User: I have two sequences, and I want to learn what makes the second bind the first better.
Target, secondary thiamine-phosphate synthase enzyme (perhaps one domain of it): MIRHLEFKSRTRTDMIDITSAVQEQVRSAAVRNGVCHLFVLHTTAGITINEGADPAVQRDMVNFLDRLVPIDPYFTHAEGNSDAHIKSTLTGTSLTVFIVEGKLLLGSWQSIYLCEFDGPRHRRVAVKVVPDP
Starting binder, a nanobody: QVQLVESGGGLVQPGGSLRLSCAASGFISSFDFMGWYRQAPGKQRELVARFGNDVYWEYADSVKGRFTISGDNAKNTVYLQMNSLKPEDTAVYYCNAIKLVSPKSPDAYDYWGQGTQVTVSS

Co-folded model of the target and the binder:
Amino acid sequence: MIRHLEFKSRTRTDMIDITSAVQEQVRSAAVRNGVCHLFVLHTTAGITINEGADPAVQRDMVNFLDRLVPIDPYFTHAEGNSDAHIKSTLTGTSLTVFIVEGKLLLGSWQSIYLCEFDGPRHRRVAVKVVPDP
Amino acid sequence: QVQLVESGGGLVQPGGSLRLSCAASGFISSFDFMGWYRQAPGKQRELVARFGNDVYWEYADSVKGRFTISGDNAKNTVYLQMNSLKPEDTAVYYCNAIKLVSPKSPDAYDYWGQGTQVTVSS
């Protein structure tokens, strides 16, 4: 079964910790062991796993991505947001996380982040929880 | 002890609207998720809508575009605005709150209201 989760970003570039919402999908599906697939339904947002303990990590990532892919006057996309499209491509739009004994198999430092590159917006993430045979 | 009390149910004609309320005995901001489930006669209880911390929303496909969940922290109340009601929306609607045991925990406490009847018929 596929569930669609909606998240609200606050700024043009934003990282939203979605770990608890994803874990709730695993709990609701009552899957003890299996896989969780995550898919971002947008071309200007992405998804990644990174450190959840120190907010400086997210700040440094956001700041560096903005320097790496600035708005460039040579971009020709009519919407004017090619930087967001490139950041989405660089970050990726899908993840797979294993489920062990009802818990997402994440290291103690790992959180799941929905990455906004053209916000503030409402963003959809598809979640598919698949039990082991 | 957490108490959730639903109100606003009733009889309505197809195409009509209702607004359900769920009053919590404590702060609604203390829960990780709050939402509404419904159970029609002979069917299993199903999620209708839920939200978390003004950041997260989830809706059943059958109600998207017609129903809106919201919260009022000052009144410790969660609302379900139901528009364009159909006979298949007839059910008992239950308020639910979820409190995670700890951050990122797979374990949680579930709290339920007593339910309020919604009947859609001509």
Where do they meet?

Reply: Numbering runs sequentially along each chain as shown, so it won't match standard antibody numbering. All the structures and binding effects we'll discuss are computed predictions; none has been measured. The target's site combines a strand, Arg3 to Lys8, with a helix, Thr19 to Ser28, and nearby loops around Gly102 and Gly107. In the model, the binder's CDR2 lies along the strand: Val55 and Trp57 pair backbone to backbone with target Lys8 and Glu6, Tyr56 rests on Leu5, Phe7 and Ala21, and Glu58 reaches Arg3, Leu5 and Gln25. Binder Arg50 pairs with target Glu24. From CDR1, Phe33 covers Ser20, Ala21 and Glu24. CDR3 adds Leu100 against Ser20, Lys104 bonded to the backbone of Gln110, Pro106 on the Gly102 loop, Ala108 against Arg27, and Asp110 in a salt bridge with Arg27.

User: Let's start in CDR3, with P106I. Pro106 sits against target Gly102 and Lys103. Does a larger greasy residue help there?

Reply: That mutant is predicted to bind worse, so the starting design remains the incumbent. Ile106 still rests on Gly102 and Lys103, so the listed contacts don't explain the drop. The extra bulk beside this loop may be what hurts.

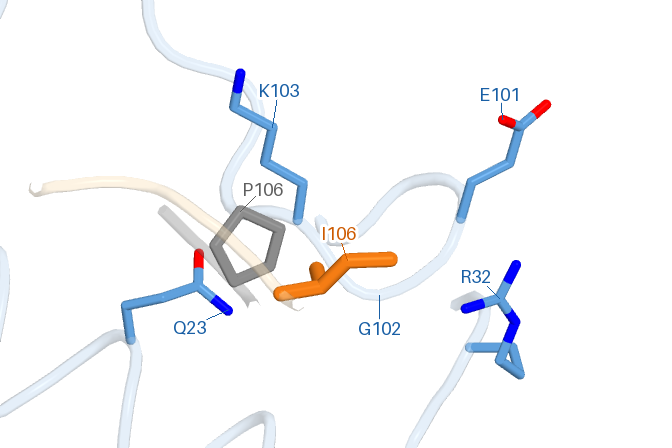
P106I in close-up, with the old side chain gray, the new one orange, and target residues including Gln23, Gly102 and Lys103 blue. Each close-up shows one of several predicted models, with close polar atoms joined by dashes; the text follows the consensus of the predictions, so the two can differ.

User: Next door is S105G. Ser105 only grazes target Gln23. What happens when its side chain is removed?

Reply: Predicted binding is essentially unchanged, and the incumbent stays. Gly105 makes only slight contact with Gln23 and Lys103. The small polar side chain was probably contributing little, so there was little to lose.

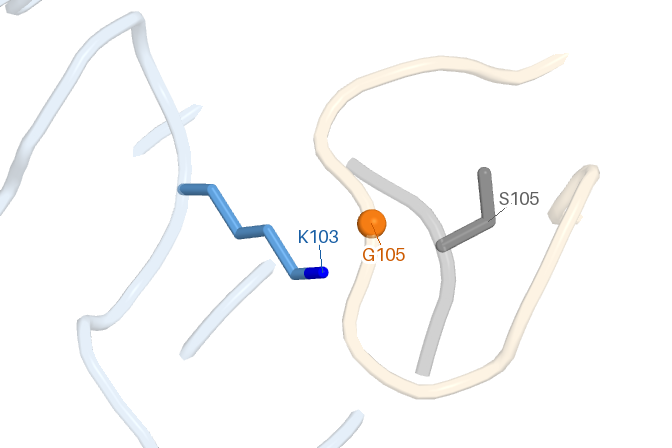
S105G in close-up, with target Lys103 drawn.

User: Now R50K in CDR2. Arg50 packs against target Glu24 and forms a salt bridge with it. Is any positive charge enough?

Reply: By this prediction, nearly so: the mutant comes out level with the incumbent, which is kept. Lys50 holds the salt bridge with Glu24 but loses the packing against it. Keeping the positive charge opposite a negative one is the likely reason that the change costs so little.

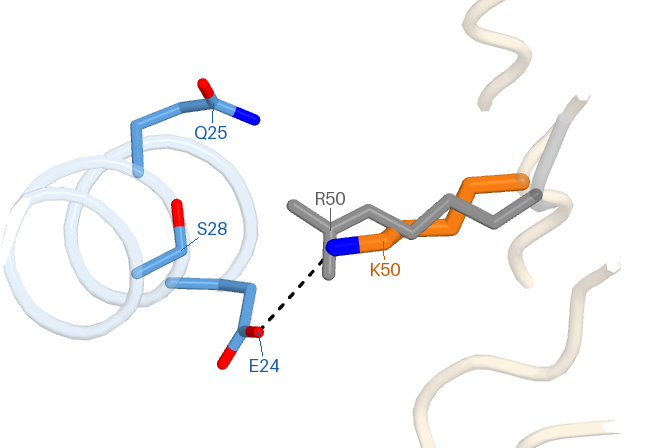
R50K in close-up, with target Glu24, Gln25 and Ser28 drawn.

User: What about I98V, back in CDR3? Ile98 lightly touches target Glu24 and Arg27, and valine is slightly smaller.

Reply: No real difference is predicted, and the incumbent carries on. Val98 has the same light contacts with Glu24 and Arg27. The two side chains are both greasy and close in size, which fits a neutral result.

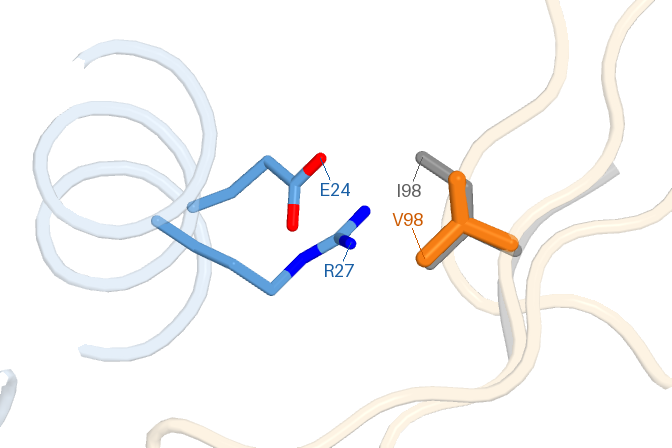
I98V in close-up, with target Glu24 and Arg27 drawn.

User: Then E58N. Glu58, at the end of the CDR2 stretch, has a salt bridge with target Arg3, packing on Leu5 and a hydrogen bond to Gln25. Asparagine is shorter and uncharged.

Reply: Predicted binding is weaker, so Glu58 stays in the incumbent. Asn58 keeps only the packing on Leu5; both the salt bridge and the hydrogen bond to Gln25 are gone. The shorter side chain probably can't replace those polar links, though this mutant alone can't say which of the two matters more.

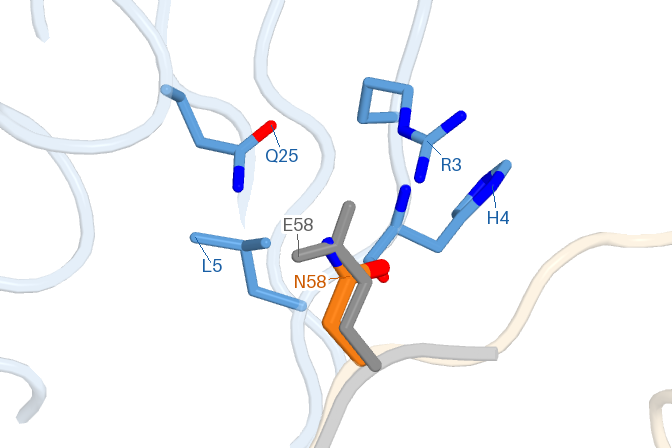
E58N in close-up, with target Arg3, His4, Leu5 and Gln25 drawn.

User: Consider Y56H in the middle of CDR2. Tyr56 lies on target Leu5, Phe7 and Ala21. Histidine is also a ring, but a smaller and more polar one.

Reply: The mutant is predicted to bind worse, and the incumbent is unchanged. His56 still covers Leu5, Phe7 and Ala21, and its side chain even gains a hydrogen bond to the backbone of Glu6. That gain evidently doesn't make up the difference in the prediction. A likely reason is that a more polar ring suits these greasy neighbors less well.

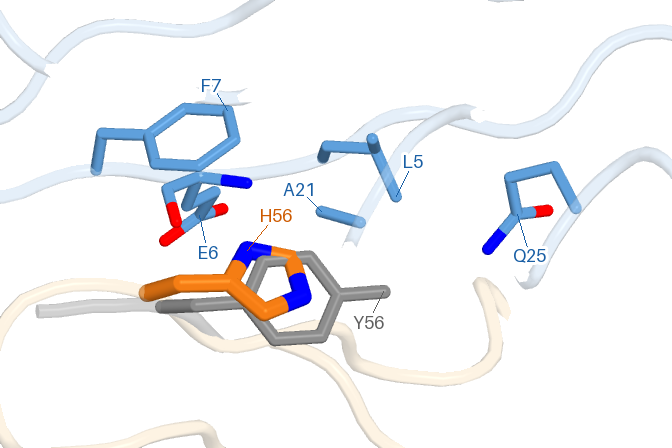
Y56H in close-up, with target Leu5, Glu6, Phe7 and Ala21 among the residues drawn.

User: Back to position 106 with P106Y. The incumbent's proline touches target Gly102 and Lys103. Could a big aromatic ring reach further?

Reply: It does reach elsewhere, but predicted binding is weaker, and Pro106 is retained. Tyr106 now packs on Gln23 and Lys103 and no longer on Gly102. As with isoleucine, a side chain bulkier than proline seems poorly suited to this spot, although that is an inference from size alone.

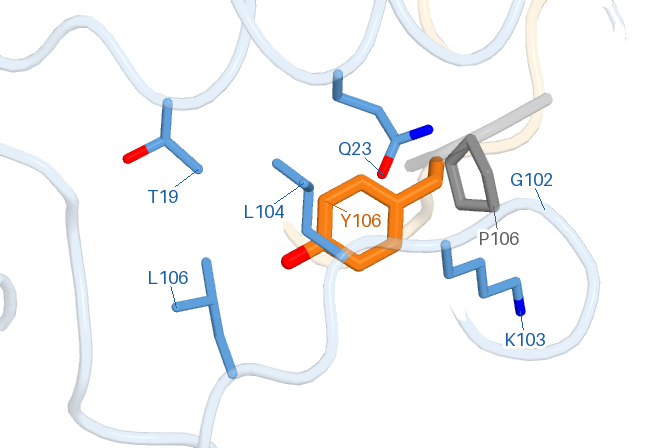
P106Y in close-up, with target Gln23, Gly102 and Lys103 among the residues drawn.

User: Try Y56W, then. Tyr56 covers target Leu5, Phe7 and Ala21, and tryptophan offers a larger aromatic surface.

Reply: This one is also predicted to bind worse than the incumbent, which stands. Trp56 packs on the same three residues, so the contact list doesn't show what goes wrong. The larger ring system may simply be too big to sit comfortably here.

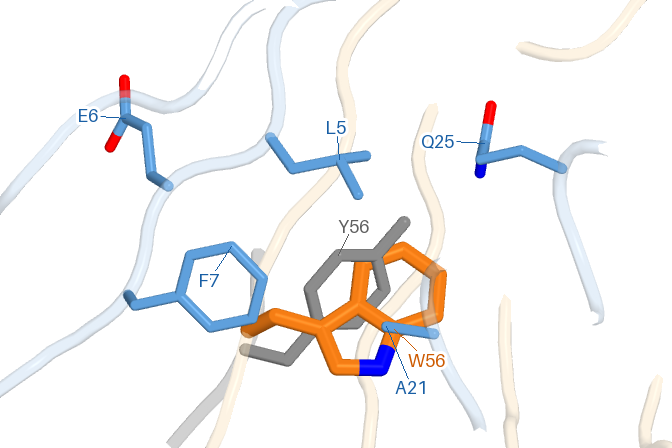
Y56W in close-up, with target Leu5, Glu6, Phe7 and Ala21 among the residues drawn.

User: And Y56R? That swaps the ring over Leu5, Phe7 and Ala21 for a long, positively charged side chain.

Reply: Predicted binding is far weaker, and the incumbent keeps its tyrosine. The modelling doesn't settle on a trustworthy arrangement of the complex, so there are no new contacts worth reading. A plausible cause is the charge, which is a poor match for greasy neighbors and comes with the loss of the aromatic ring.

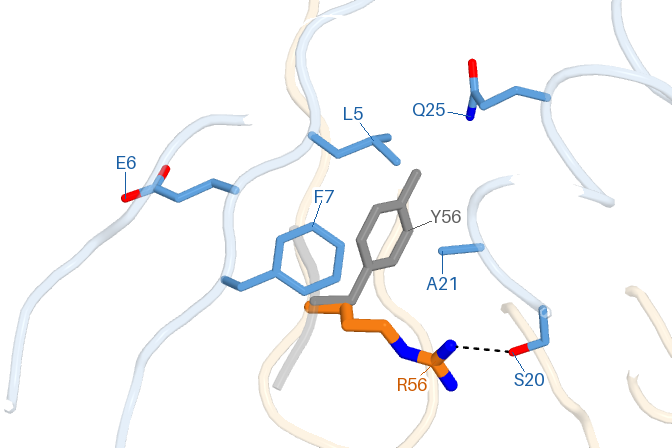
Y56R in close-up, with target Leu5, Phe7, Ser20 and Ala21 among the residues drawn.

User: Position 58 again, with E58Y. Glu58 has the salt bridge with target Arg3, the packing on Leu5 and the hydrogen bond to Gln25. Can an aromatic ring stand in for all that?

Reply: About evenly, it seems: the prediction puts the mutant level with the incumbent, so Glu58 remains. Tyr58 loses both polar links but packs on Arg3 and Leu5. Its broad ring surface may compensate for the missing salt bridge and hydrogen bond, something the smaller asparagine could not do.

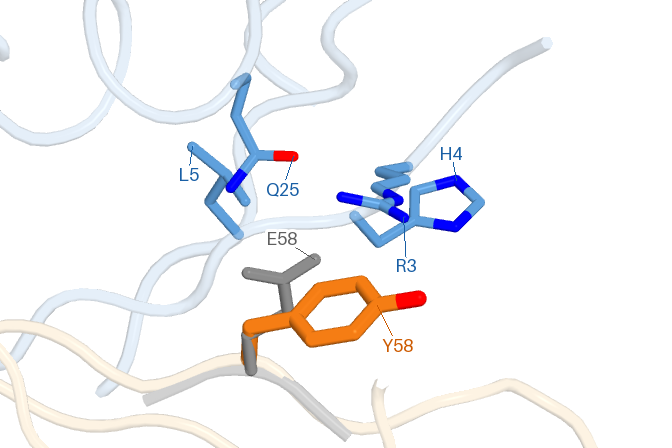
E58Y in close-up, with target Arg3, His4, Leu5 and Gln25 drawn.

User: How about Y56F? It keeps the ring over target Leu5, Phe7 and Ala21 and removes only the hydroxyl.

Reply: Here predicted binding is stronger, and the mutant becomes the new incumbent, with Phe56 carried forward. The contacts are the same three: Leu5, Phe7 and Ala21. Since only the hydroxyl has gone, the likely reason is that a less polar ring of about the same size suits these greasy neighbors better.

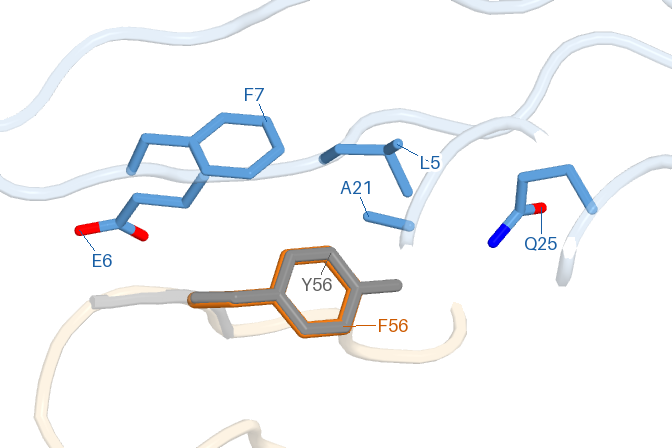
Y56F in close-up, with target Leu5, Glu6, Phe7 and Ala21 among the residues drawn.

User: With Phe56 in place, take W57F. Trp57 pairs through its backbone with target Glu6, and it packs on Glu6, Lys8 and His122. Does the smaller ring give anything up?

Reply: It gives up some contact, yet predicted binding is about the same, and the incumbent keeps Trp57. Phe57 retains the backbone pairing with Glu6 and the packing on Lys8, but not the packing on Glu6 or His122. An aromatic ring of either size seems acceptable, perhaps because the packing on Lys8 survives.

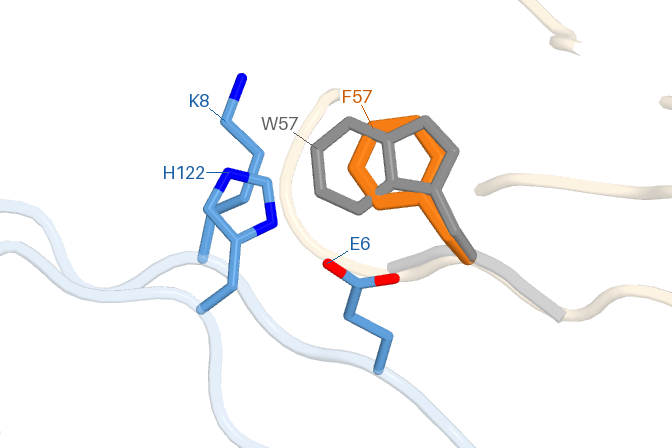
W57F in close-up, with target Glu6, Lys8 and His122 drawn.

User: Now A108N in CDR3. Ala108 is small and rests against target Arg27. Would a polar side chain do more with that arginine?

Reply: The mutant is predicted to bind worse, so Ala108 stays in the incumbent. Asn108 still packs on Arg27 and gains no hydrogen bond to it. Elsewhere, the binder's Arg50 now lies close to target Arg27, placing two positive charges near each other. That repulsion may contribute, as may the larger side chain, and the model doesn't separate them.

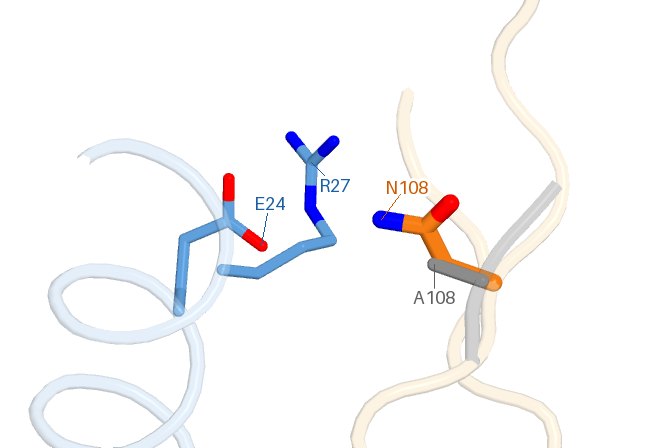
A108N in close-up, with target Glu24 and Arg27 drawn.

User: Next is V55I. Val55 meets the target through its backbone, which hydrogen-bonds with the backbone of Lys8. Can a slightly larger side chain matter there?

Reply: Apparently so: predicted binding is stronger, and the new incumbent carries Ile55 alongside Phe56. The backbone pairing with Lys8 is unchanged, and no new contact is listed, so the contacts don't account for the gain. The somewhat larger greasy side chain may help, but that remains a guess.

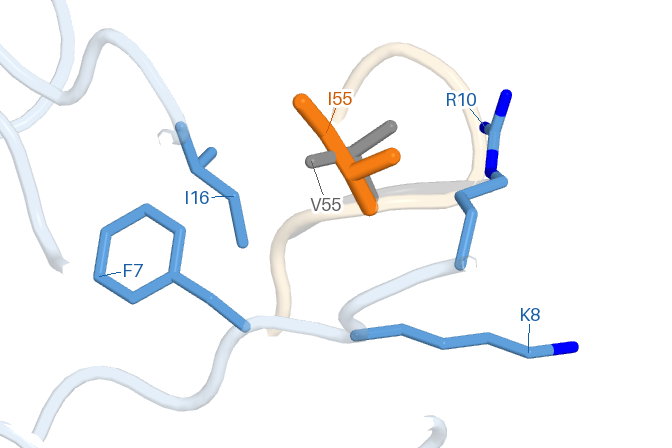
V55I in close-up, with target Phe7, Lys8, Arg10 and Ile16 drawn.

User: One more look at position 58, with E58Q. Glu58 still has its salt bridge with target Arg3, its packing on Leu5 and its hydrogen bond to Gln25. Glutamine is about the same size but has no charge.

Reply: The mutant is predicted to bind better than the incumbent and replaces it. Gln58 loses the salt bridge but keeps the packing on Leu5 and the hydrogen bond to Gln25. It seems that a neutral polar side chain of this length suits the spot, whereas the shorter asparagine lost the link to Gln25. Why losing a salt bridge should bring a gain isn't clear from the contacts.

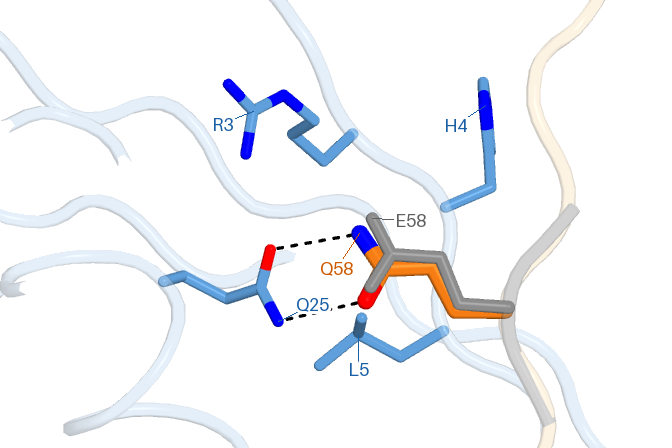
E58Q in close-up, with target Arg3, His4, Leu5 and Gln25 drawn.

User: So which design comes out on top, and how does it compare with the start?

Reply: The best overall is the current incumbent, which carries Y56F + V55I + E58Q and is predicted to bind far better than the starting design. Each substitution improved the prediction when it was added to the incumbent of its moment.
Final binder: QVQLVESGGGLVQPGGSLRLSCAASGFISSFDFMGWYRQAPGKQRELVARFGNDIFWQYADSVKGRFTISGDNAKNTVYLQMNSLKPEDTAVYYCNAIKLVSPKSPDAYDYWGQGTQVTVSS

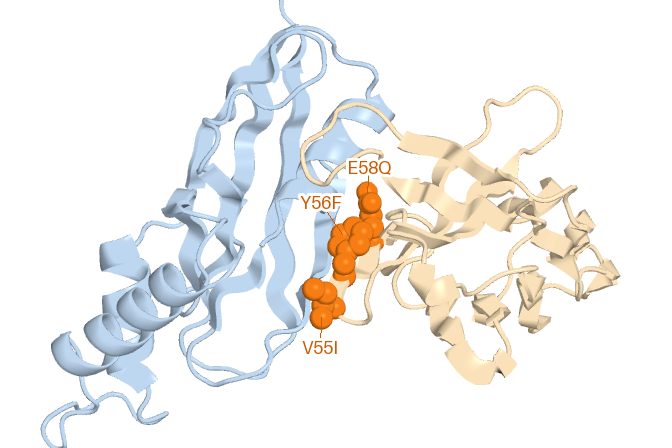
The whole final complex, with the target pale blue, the binder pale orange, and the side chains that differ from the start shown as orange spheres.

User: What does this target want from a binder, then?

Reply: The predictions favor a CDR2 that runs along the target's Arg3 to Lys8 strand, with positions 55 and 57 pairing through their backbones with Lys8 and Glu6. Position 56 is the most sensitive one tested. It faces Leu5, Phe7 and Ala21 and favors a greasy aromatic ring of phenylalanine's size. Tyrosine is predicted to be less good, histidine and tryptophan worse than tyrosine, and arginine is the one to avoid most.

At position 55, isoleucine is favored over valine, for reasons the contacts leave open. At 57, tryptophan and phenylalanine are predicted to do about equally well. At 58, the salt bridge with Arg3 looks dispensable: glutamine is favored, tyrosine roughly matches glutamate, and asparagine falls short. Glutamine was tried only after Phe56 and Ile55 were in place, so its comparison with the other two is indirect.

Position 50 should carry a positive charge to meet target Glu24; lysine and arginine are predicted to be nearly equivalent. In CDR3, the predictions favor compact residues where the loop meets the target: proline at 106, rather than isoleucine or tyrosine, and alanine at 108, rather than asparagine. Positions 98 and 105 tolerate the small changes tried. Phe33, Leu100, Lys104 and Asp110 also make contacts in the final model, but none was varied, so their importance is untested even by prediction.